# Minibinder design against a Clostridium helix-turn-helix domain protein

Target, a helix-turn-helix domain protein from Clostridium: MSTYGKLFGEVIRELRIQKNMSLDELSNITNVSKSYLYRLEQNQRNNPTIYVINRLSTALELDIKAMEKLLVNEECKEPKEYISNIDGMLLNNTYTFAENVATMEVQLSLRDVIKSLEMYCIKQDLSREDDKALLELVDKLRCEVSKLT

Starting minibinder: SQSARDRSLFRYLAATAETEDEVRAAIRLFLGQLPSFADQPGSPENRRIAKEMLAFFEEQLPKVKSKSLKKIIMVVLFMLEMIVAEMDEIAAAQ

In silico complex, binder last:
Amino acid sequence: MSTYGKLFGEVIRELRIQKNMSLDELSNITNVSKSYLYRLEQNQRNNPTIYVINRLSTALELDIKAMEKLLVNEECKEPKEYISNIDGMLLNNTYTFAENVATMEVQLSLRDVIKSLEMYCIKQDLSREDDKALLELVDKLRCEVSKLT
Amino acid sequence: SQSARDRSLFRYLAATAETEDEVRAAIRLFLGQLPSFADQPGSPENRRIAKEMLAFFEEQLPKVKSKSLKKIIMVVLFMLEMIVAEMDEIAAAQ
């Protein structure tokens, strides 16, 4: 029995309430009985099947933004000096690259290129191997972009 | 297939992740796999990736500083523990 079942139940309940959804409505959408959903939210039955987990995730639009909104807005009041890591900007936002919406493949390829460029820019002496490594990552990015056209 | 692509993406991201934002991206990939896990819980590929995801997030939990991200990882770990347990039962019955 998992020690995190109480937190899961709290998240499910809070997401349901945030969407102004009754237990009856959630039961109808998920095809899971109302009493089971109630017990799950109260951590009184905490062994949901894969089917139940997936149906709840879909119905409640479970995603990291929704969970962060629920779990951050309390005592996480440390003023965030907003200095984003460029990796996060590349991986967790929607944008275009080469006139296409960047897929996760393109986003990861861009991250690899940028990481390599950071090292390339600070290294005092560059070698042919450094040049080759960067160009291989650029070639990979080019390949991933070509799949979008 | 999209499921196979997403498994490969998770593995690559997990092997190369160094920041909390990359862990957030890994969580997004896990959540995206839920339909495939539910559709094919007997798939050996699904069982393998679910176990890899469980191990990755177990490894990340003590490293993460953000309180909210820690709690999200705990929720993800609960889901993965249940998923892997069911997949193990299915595999044992085959």
């Amino acid at each position: 029995m998992s020690t995190y079942g109480k937190l899961f139940g709290e998240v499910i309940r809070e997401l349901r309430i945030q969407k102004n959804m009754s237990l009856d409505e959630l039961s109808n959408i998920t095809n899971v009985s109302k009493s089971y959903l109630y017990r799950l939210e109260q951590n009184q039955r905490n062994n949901p099947t894969i089917y139940v987990i997936n149906r709840l995730s879909t119905a409640l639009e479970l995603d990291i933004k929704a969970m962060e909104k629920l779990l951050v807005n309390e005592e996480c009041k440390e003023p965030k000096e907003y200095i984003s890591n460029i990796d996060g900007m590349l991986l967790n936002n929607t944008y275009t690259f080469a006139e296409n919406v960047a897929t996760m493949e393109v986003q990861l390829s861009l991250r690899d290129v940028i990481k390599s460029l950071e090292m390339y820019c600070i290294k005092q002496d560059l070698s042919r191997e450094d040049d080759k490594a960067l160009l291989e990552l650029v070639d990979k990015l080019r390949c991933e972009v070509s799949k979008l056209t | 297939s999209q499921s196979a692509r997403d498994r490969s993406l998770f593995r690559y991201l997990a092997a190369t992740a160094e920041t909390e934002d990359e862990v957030r991206a890994a969580i997004r990939l896990f959540l995206g796999q839920l339909p495939s896990f539910a559709d094919q819980p007997g798939s050996p590929e699904n069982r393998r990736i679910a176990k890899e995801m469980l191990a990755f997030f177990e490894e990340q939990l003590p490293k993460v500083k953000s309180k909210s991200l820690k709690k999200i990882i705990m929720v993800v770990l609960f889901m993965l523990e249940m998923i892997v347990a069911e997949m193990d039962e299915i595999a044992a019955a085959q």

All structures here were computed, and every verdict on binding came from a prediction rather than a measurement.

1. I27V+L34W+L77P+F78L ranked far worse than the starting design, which remained the template (the best design so far). In the template, binder I27 and L34 lay against target I64 and I53, L77 met target Y4, and F78 nestled among target Y4, G5, F8, N46 and P48. The variant could not be placed reliably. Proline may have disrupted binder helix 4, but its effect was not separable from the others.

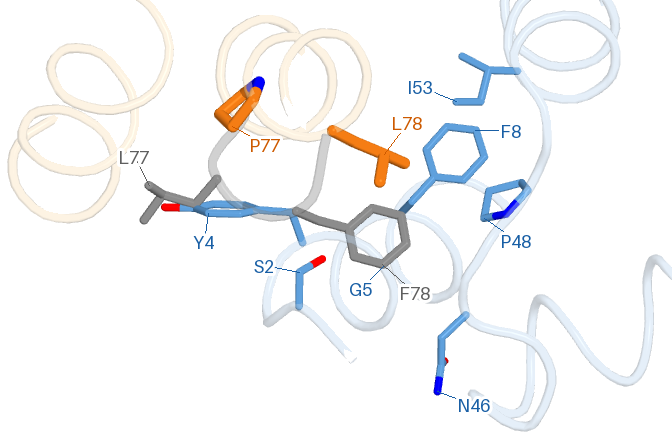
F78L and L77P near target Y4, F8 and P48, with old side chains gray, new ones orange and target residues blue. Here and below, any dashes link polar atoms that lie close in one sampled model; some don't hold up in repeat predictions, and the text doesn't count them.

2. R28K+I72V+M74Q+L77V was superior by the score and became the template. V72 kept its predecessor's contacts with target M67 and E68 and added I64, while Q74 and V77 stayed against target Y4. K28 retained a hydrogen bond to the target's L91 backbone but lost the one to N92. Elsewhere, binder L61 reached target Y4, and binder S68 and L69 formed hydrogen bonds with target E68. Helix 4 may have seated better, though no single mutation could be credited.

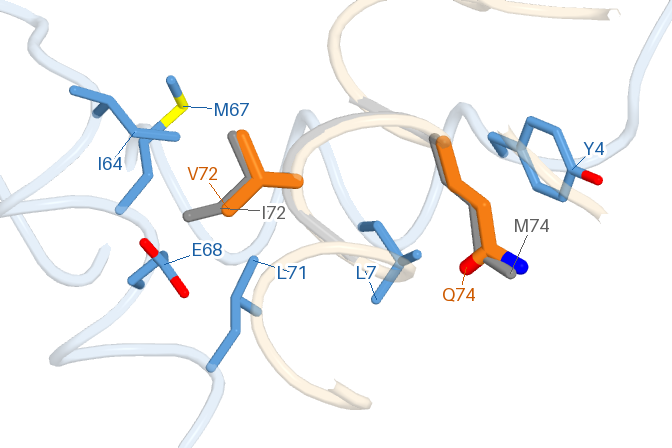
I72V and M74Q with target Y4, L7, I64, M67 and E68.

3. V72A was predicted to be neutral and was not kept. Alanine only grazed target I64, M67 and E68, where valine had rested, but binder L69 and V75 gained contacts with target E68 and M67, respectively. These neighbours may have made up for the smaller side chain.

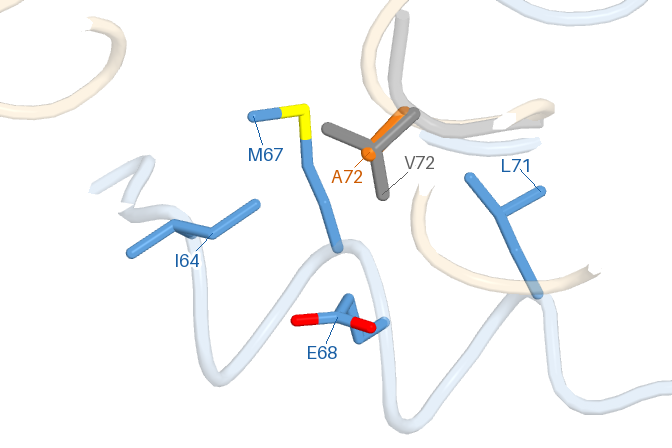
V72A beside target I64, M67, E68 and L71.

4. P35Q left the ranking about the same, and the template stood. This helix 2 proline had scarcely reached target N54, whereas glutamine hydrogen-bonded to it. Such bonds compete with water, which may explain the lack of a predicted gain.

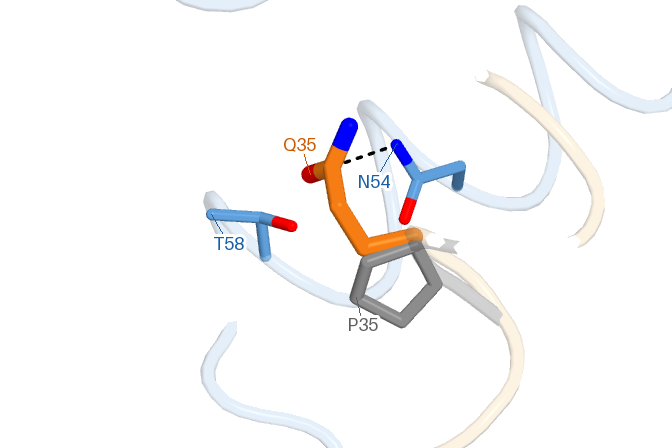
P35Q with target N54 and T58.

5. The predicted effect of E18D+I27L+L69A+V77A was strongly negative, and the set was dropped. In the template, E18 formed a salt bridge with target K115, I27 touched target I64, L69 made a backbone hydrogen bond with target E68, and V77 met target Y4. The variant had no dependable placement, so contacts could not identify the cause.

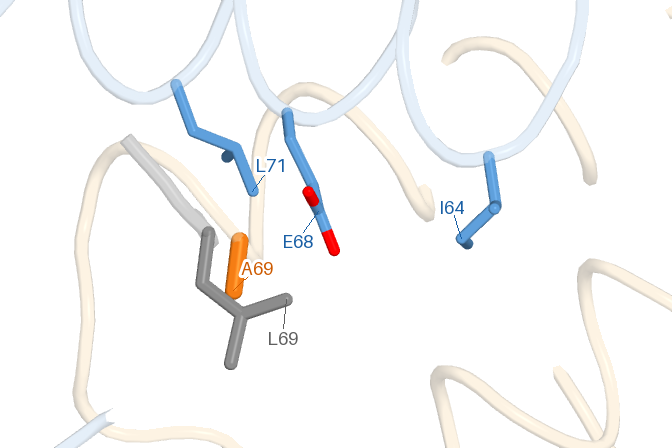
L69A near target I64, E68 and L71.

6. L9E was predicted to be beneficial and was carried into the template. Leucine, in helix 1, had rested on target M104 and E105; glutamate made no stable contact. Binder Y12 and T16 also lost their hydrogen bonds to target D112 and R111. The contacts did not explain the gain, although a negative charge near target E105 may have discouraged a dispensable secondary interface on helix 1.

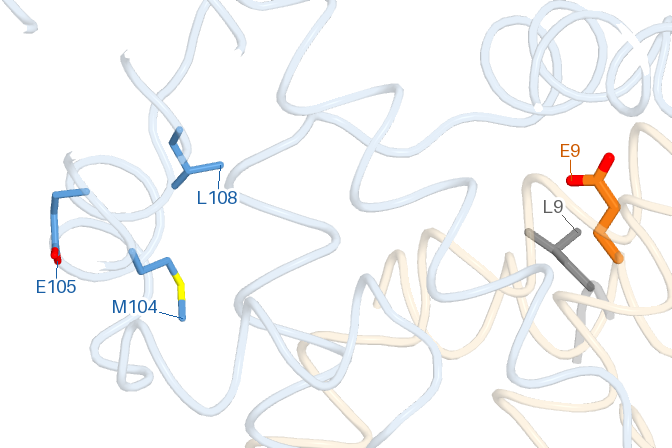
L9E with target M104, E105 and L108.

7. L13I+T19S+V72A+Q74E ranked about level with the new template and was not adopted. Binder positions 13 and 19 had no lasting target contact before or after. A72 again drew back from the target as binder L69 and V75 gained contacts. Binder E74 lay against target Y4 and L7 as glutamine had, suggesting that this position could accept a charge.

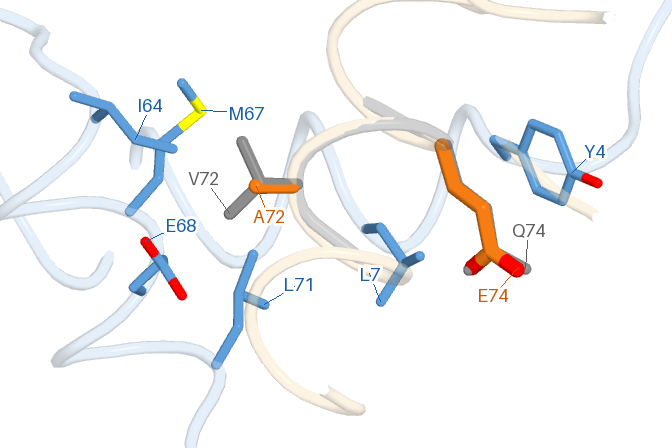
V72A and Q74E with target Y4, L7, I64, M67 and E68.

8. F78Q was inferior by the score, so phenylalanine stayed. Its ring had spanned target Y4, G5, F8, N46 and P48, while glutamine held only F8, with a hydrogen bond to its backbone. Binder M82 also lost target N47. This single mutation suggested that a polar bond could not replace a broad aromatic surface in this largely nonpolar pocket.

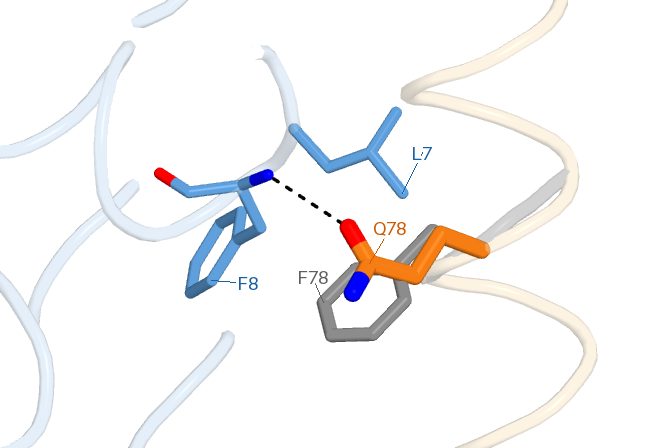
F78Q with target L7 and F8, the old binder overlaid on the new pose.

9. A38L+S68E+F78A+I83V ranked worse and was discarded. A78 reached only target Y4, and binder E68 lacked the hydrogen bond that serine had made to target E68. V83 stayed on target I50, and L38 extended from target N54 to I50 and Y51. Emptying the phenylalanine pocket was a plausible cause, in line with round 8, though pairing two glutamates may also have mattered.

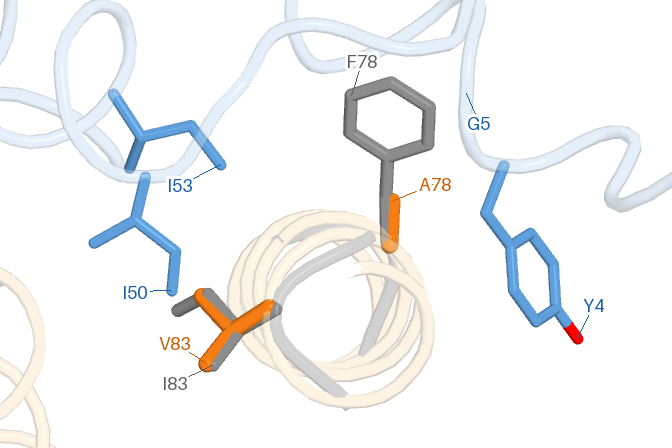
F78A and I83V with target Y4, G5, I50 and I53.

10. For I27N+F78M+E81Q+E86S, the predicted effect was negative, leaving the template unchanged. M78 did not settle into the pocket, and Q81 lost the hydrogen bond that glutamate had made to target S2. N27 still touched target I64, while S86 kept the bond to the target's I50 backbone but lost T49. Flexible methionine seemed a poor substitute for the ring, although the other mutations could have contributed.

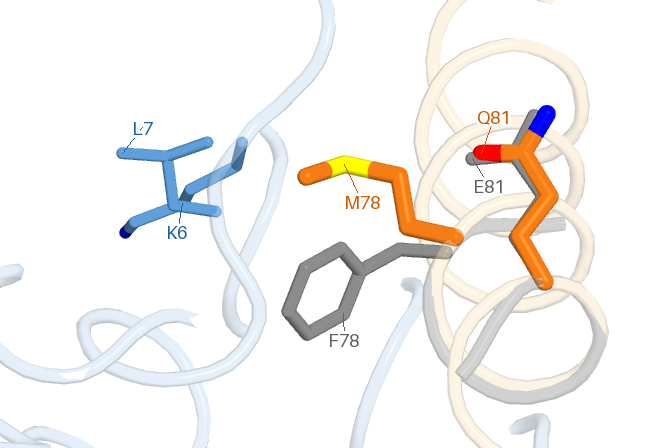
F78M and E81Q with target K6 and L7.

11. L31G+A38L+K71Q+E81S was predicted to be strongly deleterious and was not retained. Glycine gave up leucine's contacts with target L62 and D63. Q71 met target L7 in place of lysine's contact with target L71 and salt bridge to E74, and S81 lost the bond to target S2. Although L38 added target I53, the binder shifted, perhaps because several anchoring points went at once.

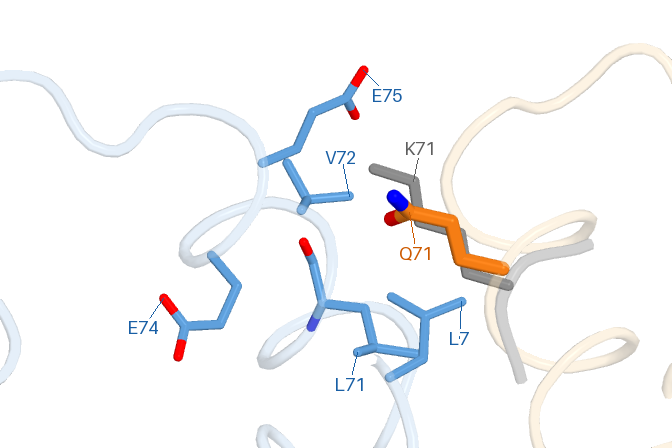
K71Q among target L7, L71, V72, E74 and E75.

12. E86H made little difference by the score, and the template kept glutamate. Histidine preserved the contacts with target T49 and I50, including the hydrogen bond to the I50 backbone, and added Y51. A negative charge thus appeared unnecessary here.

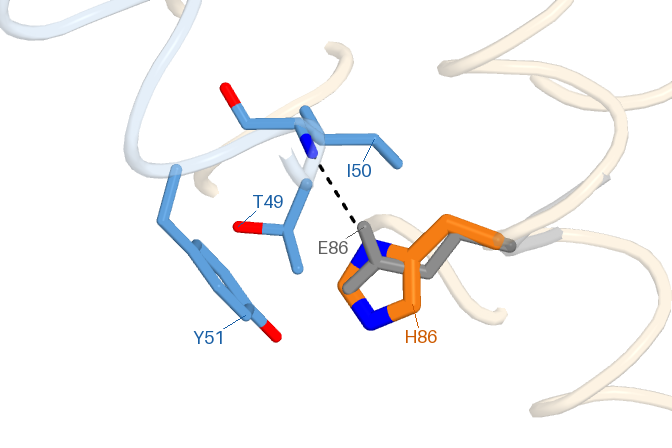
E86H beside target T49, I50 and Y51.

13. With S68T+Q74I+F78M+I83M, the design ranked worse and was set aside. M78 left the pocket for target L7 and D87, and I74 traded target Y4 and L7 for L91. T68 lost the hydrogen bond to target E68, while M83 remained on target I50. Binder L61 and V75 also lost target Y4 and F8, respectively, suggesting that poorer coverage of this aromatic patch was costly.

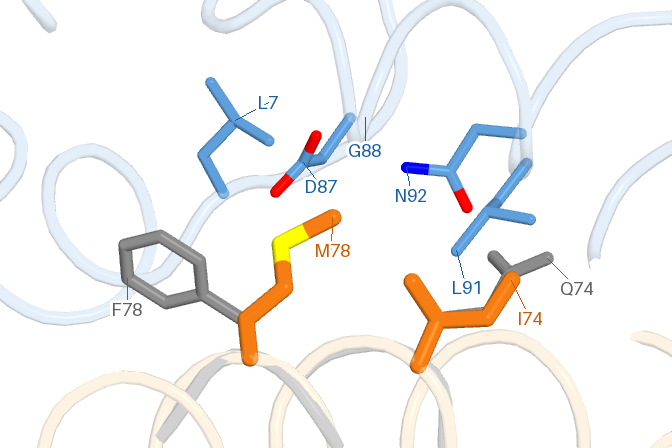
F78M and Q74I with target L7, D87 and L91.

14. L31I+F37Y+K67R+L69K came out inferior by the score and was not carried forward. I31 kept target L62 and D63, R67 preserved the salt bridge to target E75, and binder positions 37 and 69 remained marginal to the interface. These contacts explained little. The cost may have been indirect, since binder S68 lost its hydrogen bond to target E68 and binder V72 lost target I64.

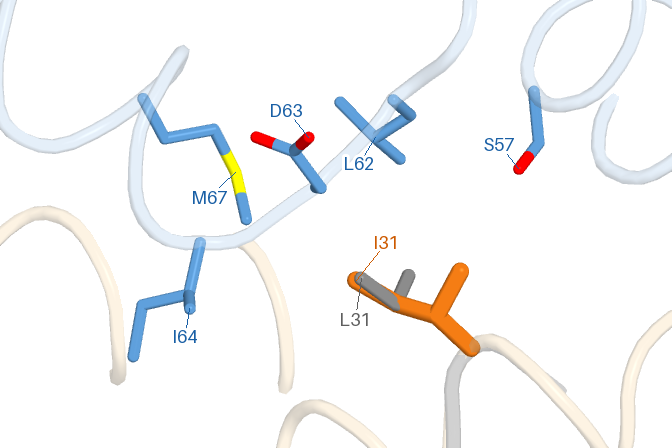
L31I with target L62, D63, I64 and M67.

15. The predicted effect of L31F was neutral, so leucine remained. Phenylalanine kept target L62 and D63 and also reached M67, while binder Q74 lost target L7. The site apparently had room for a larger hydrophobic side chain without rewarding it.

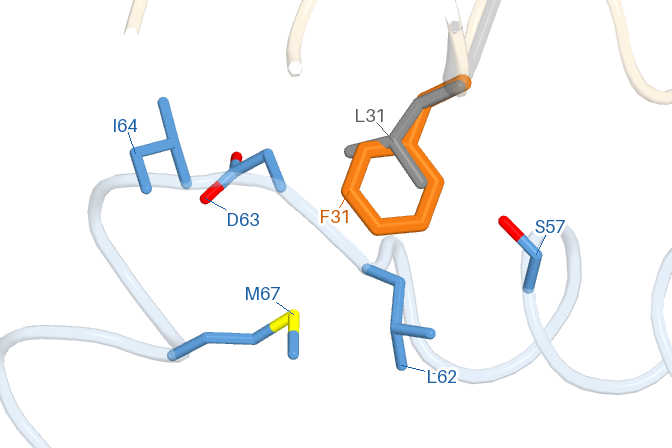
L31F with target L62, D63, I64 and M67.

16. K71L ranked far worse and was rejected. Lysine had lain along target L71 and formed a salt bridge with target E74. With leucine, the binder was modelled in a different pose, its new side chain against target F97, V138, L141 and R142. Lysine's hydrocarbon stem and charged tip probably helped specify the original site, whereas leucine could suit a competing nonpolar patch.

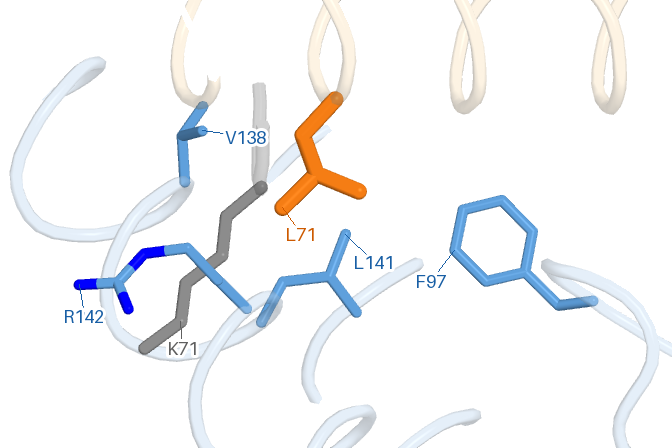
K71L with target F97, V138, L141 and R142.

17. R24H+K71E+F78V+I83K was far inferior by the score, and the template stood. The variant had no trustworthy position on the target. The mutations removed the basic partners of target E68 and E74, shrank the pocket-filling F78, and put a charge where I83 had met target I50. Any of these could have contributed.

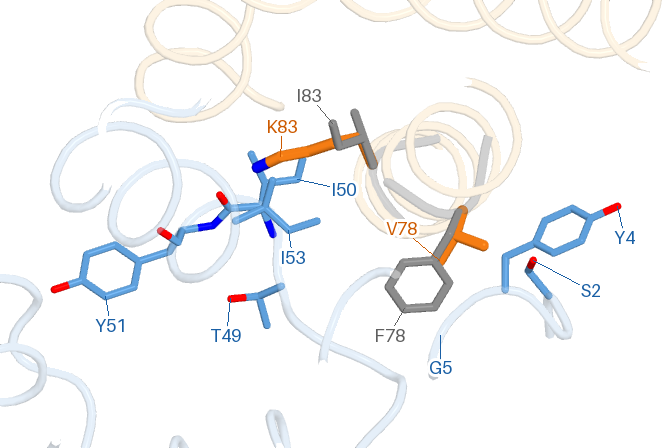
F78V and I83K overlaid on the earlier design's pose, with target Y4, G5, I50 and I53.

18. L61M was predicted to be neutral and was not taken up. Both side chains reached from helix 3 to target Y4, so either seemed to provide adequate nonpolar surface.

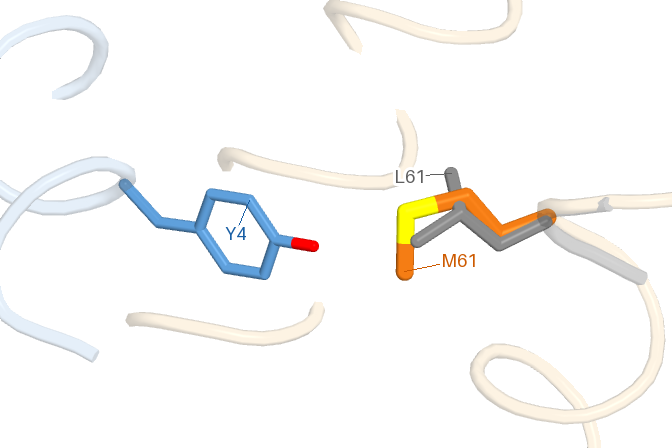
L61M beside target Y4.

The best design overall was the round 6 template, carrying L9E+R28K+I72V+M74Q+L77V. It ranked far better than the start, and its interface was predicted with confidence.

Final design: SQSARDRSEFRYLAATAETEDEVRAAIKLFLGQLPSFADQPGSPENRRIAKEMLAFFEEQLPKVKSKSLKKVIQVVVFMLEMIVAEMDEIAAAQ

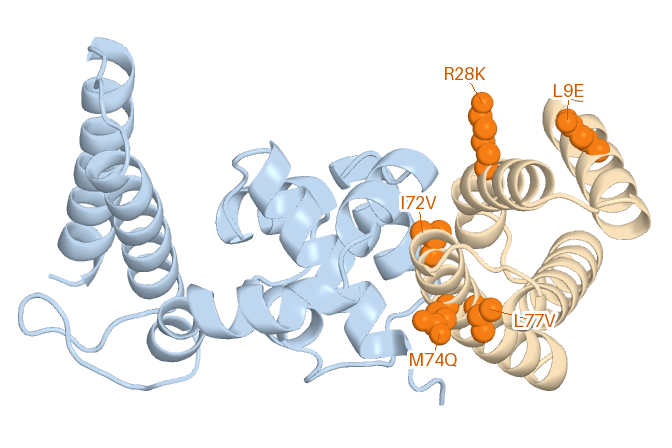
The final complex, with the target pale blue, the binder pale orange and side chains that differ from the start as orange spheres.

The predictions favored an interface carried by binder helix 4 with support from helix 2. Single mutations gave the clearest evidence for phenylalanine at binder position 78, among target Y4, F8 and P48, and lysine at 71, paired with target E74. Every variant that changed either ranked worse. Around them, hydrophobic binder residues I27, L31, L34, V72, V75, M79, I83 and M87 covered target L7, F8, I50, I53, L62, I64 and M67. Binder R24, S68 and K67 supplied polar partners for target E68 and E75, and binder E81 bonded to target S2, though none of these four was tested alone.

The predictions also favored glutamate over leucine at binder position 9, with helix 1 off the target. They tolerated L31F, P35Q, L61M, V72A and E86H, so extra contacts alone did not ensure a gain. They argued against a smaller, polar or flexible replacement for F78 and against removing the charge of K71. Proline or glycine substitutions in the contacting helices also looked unfavorable, but appeared only alongside other mutations.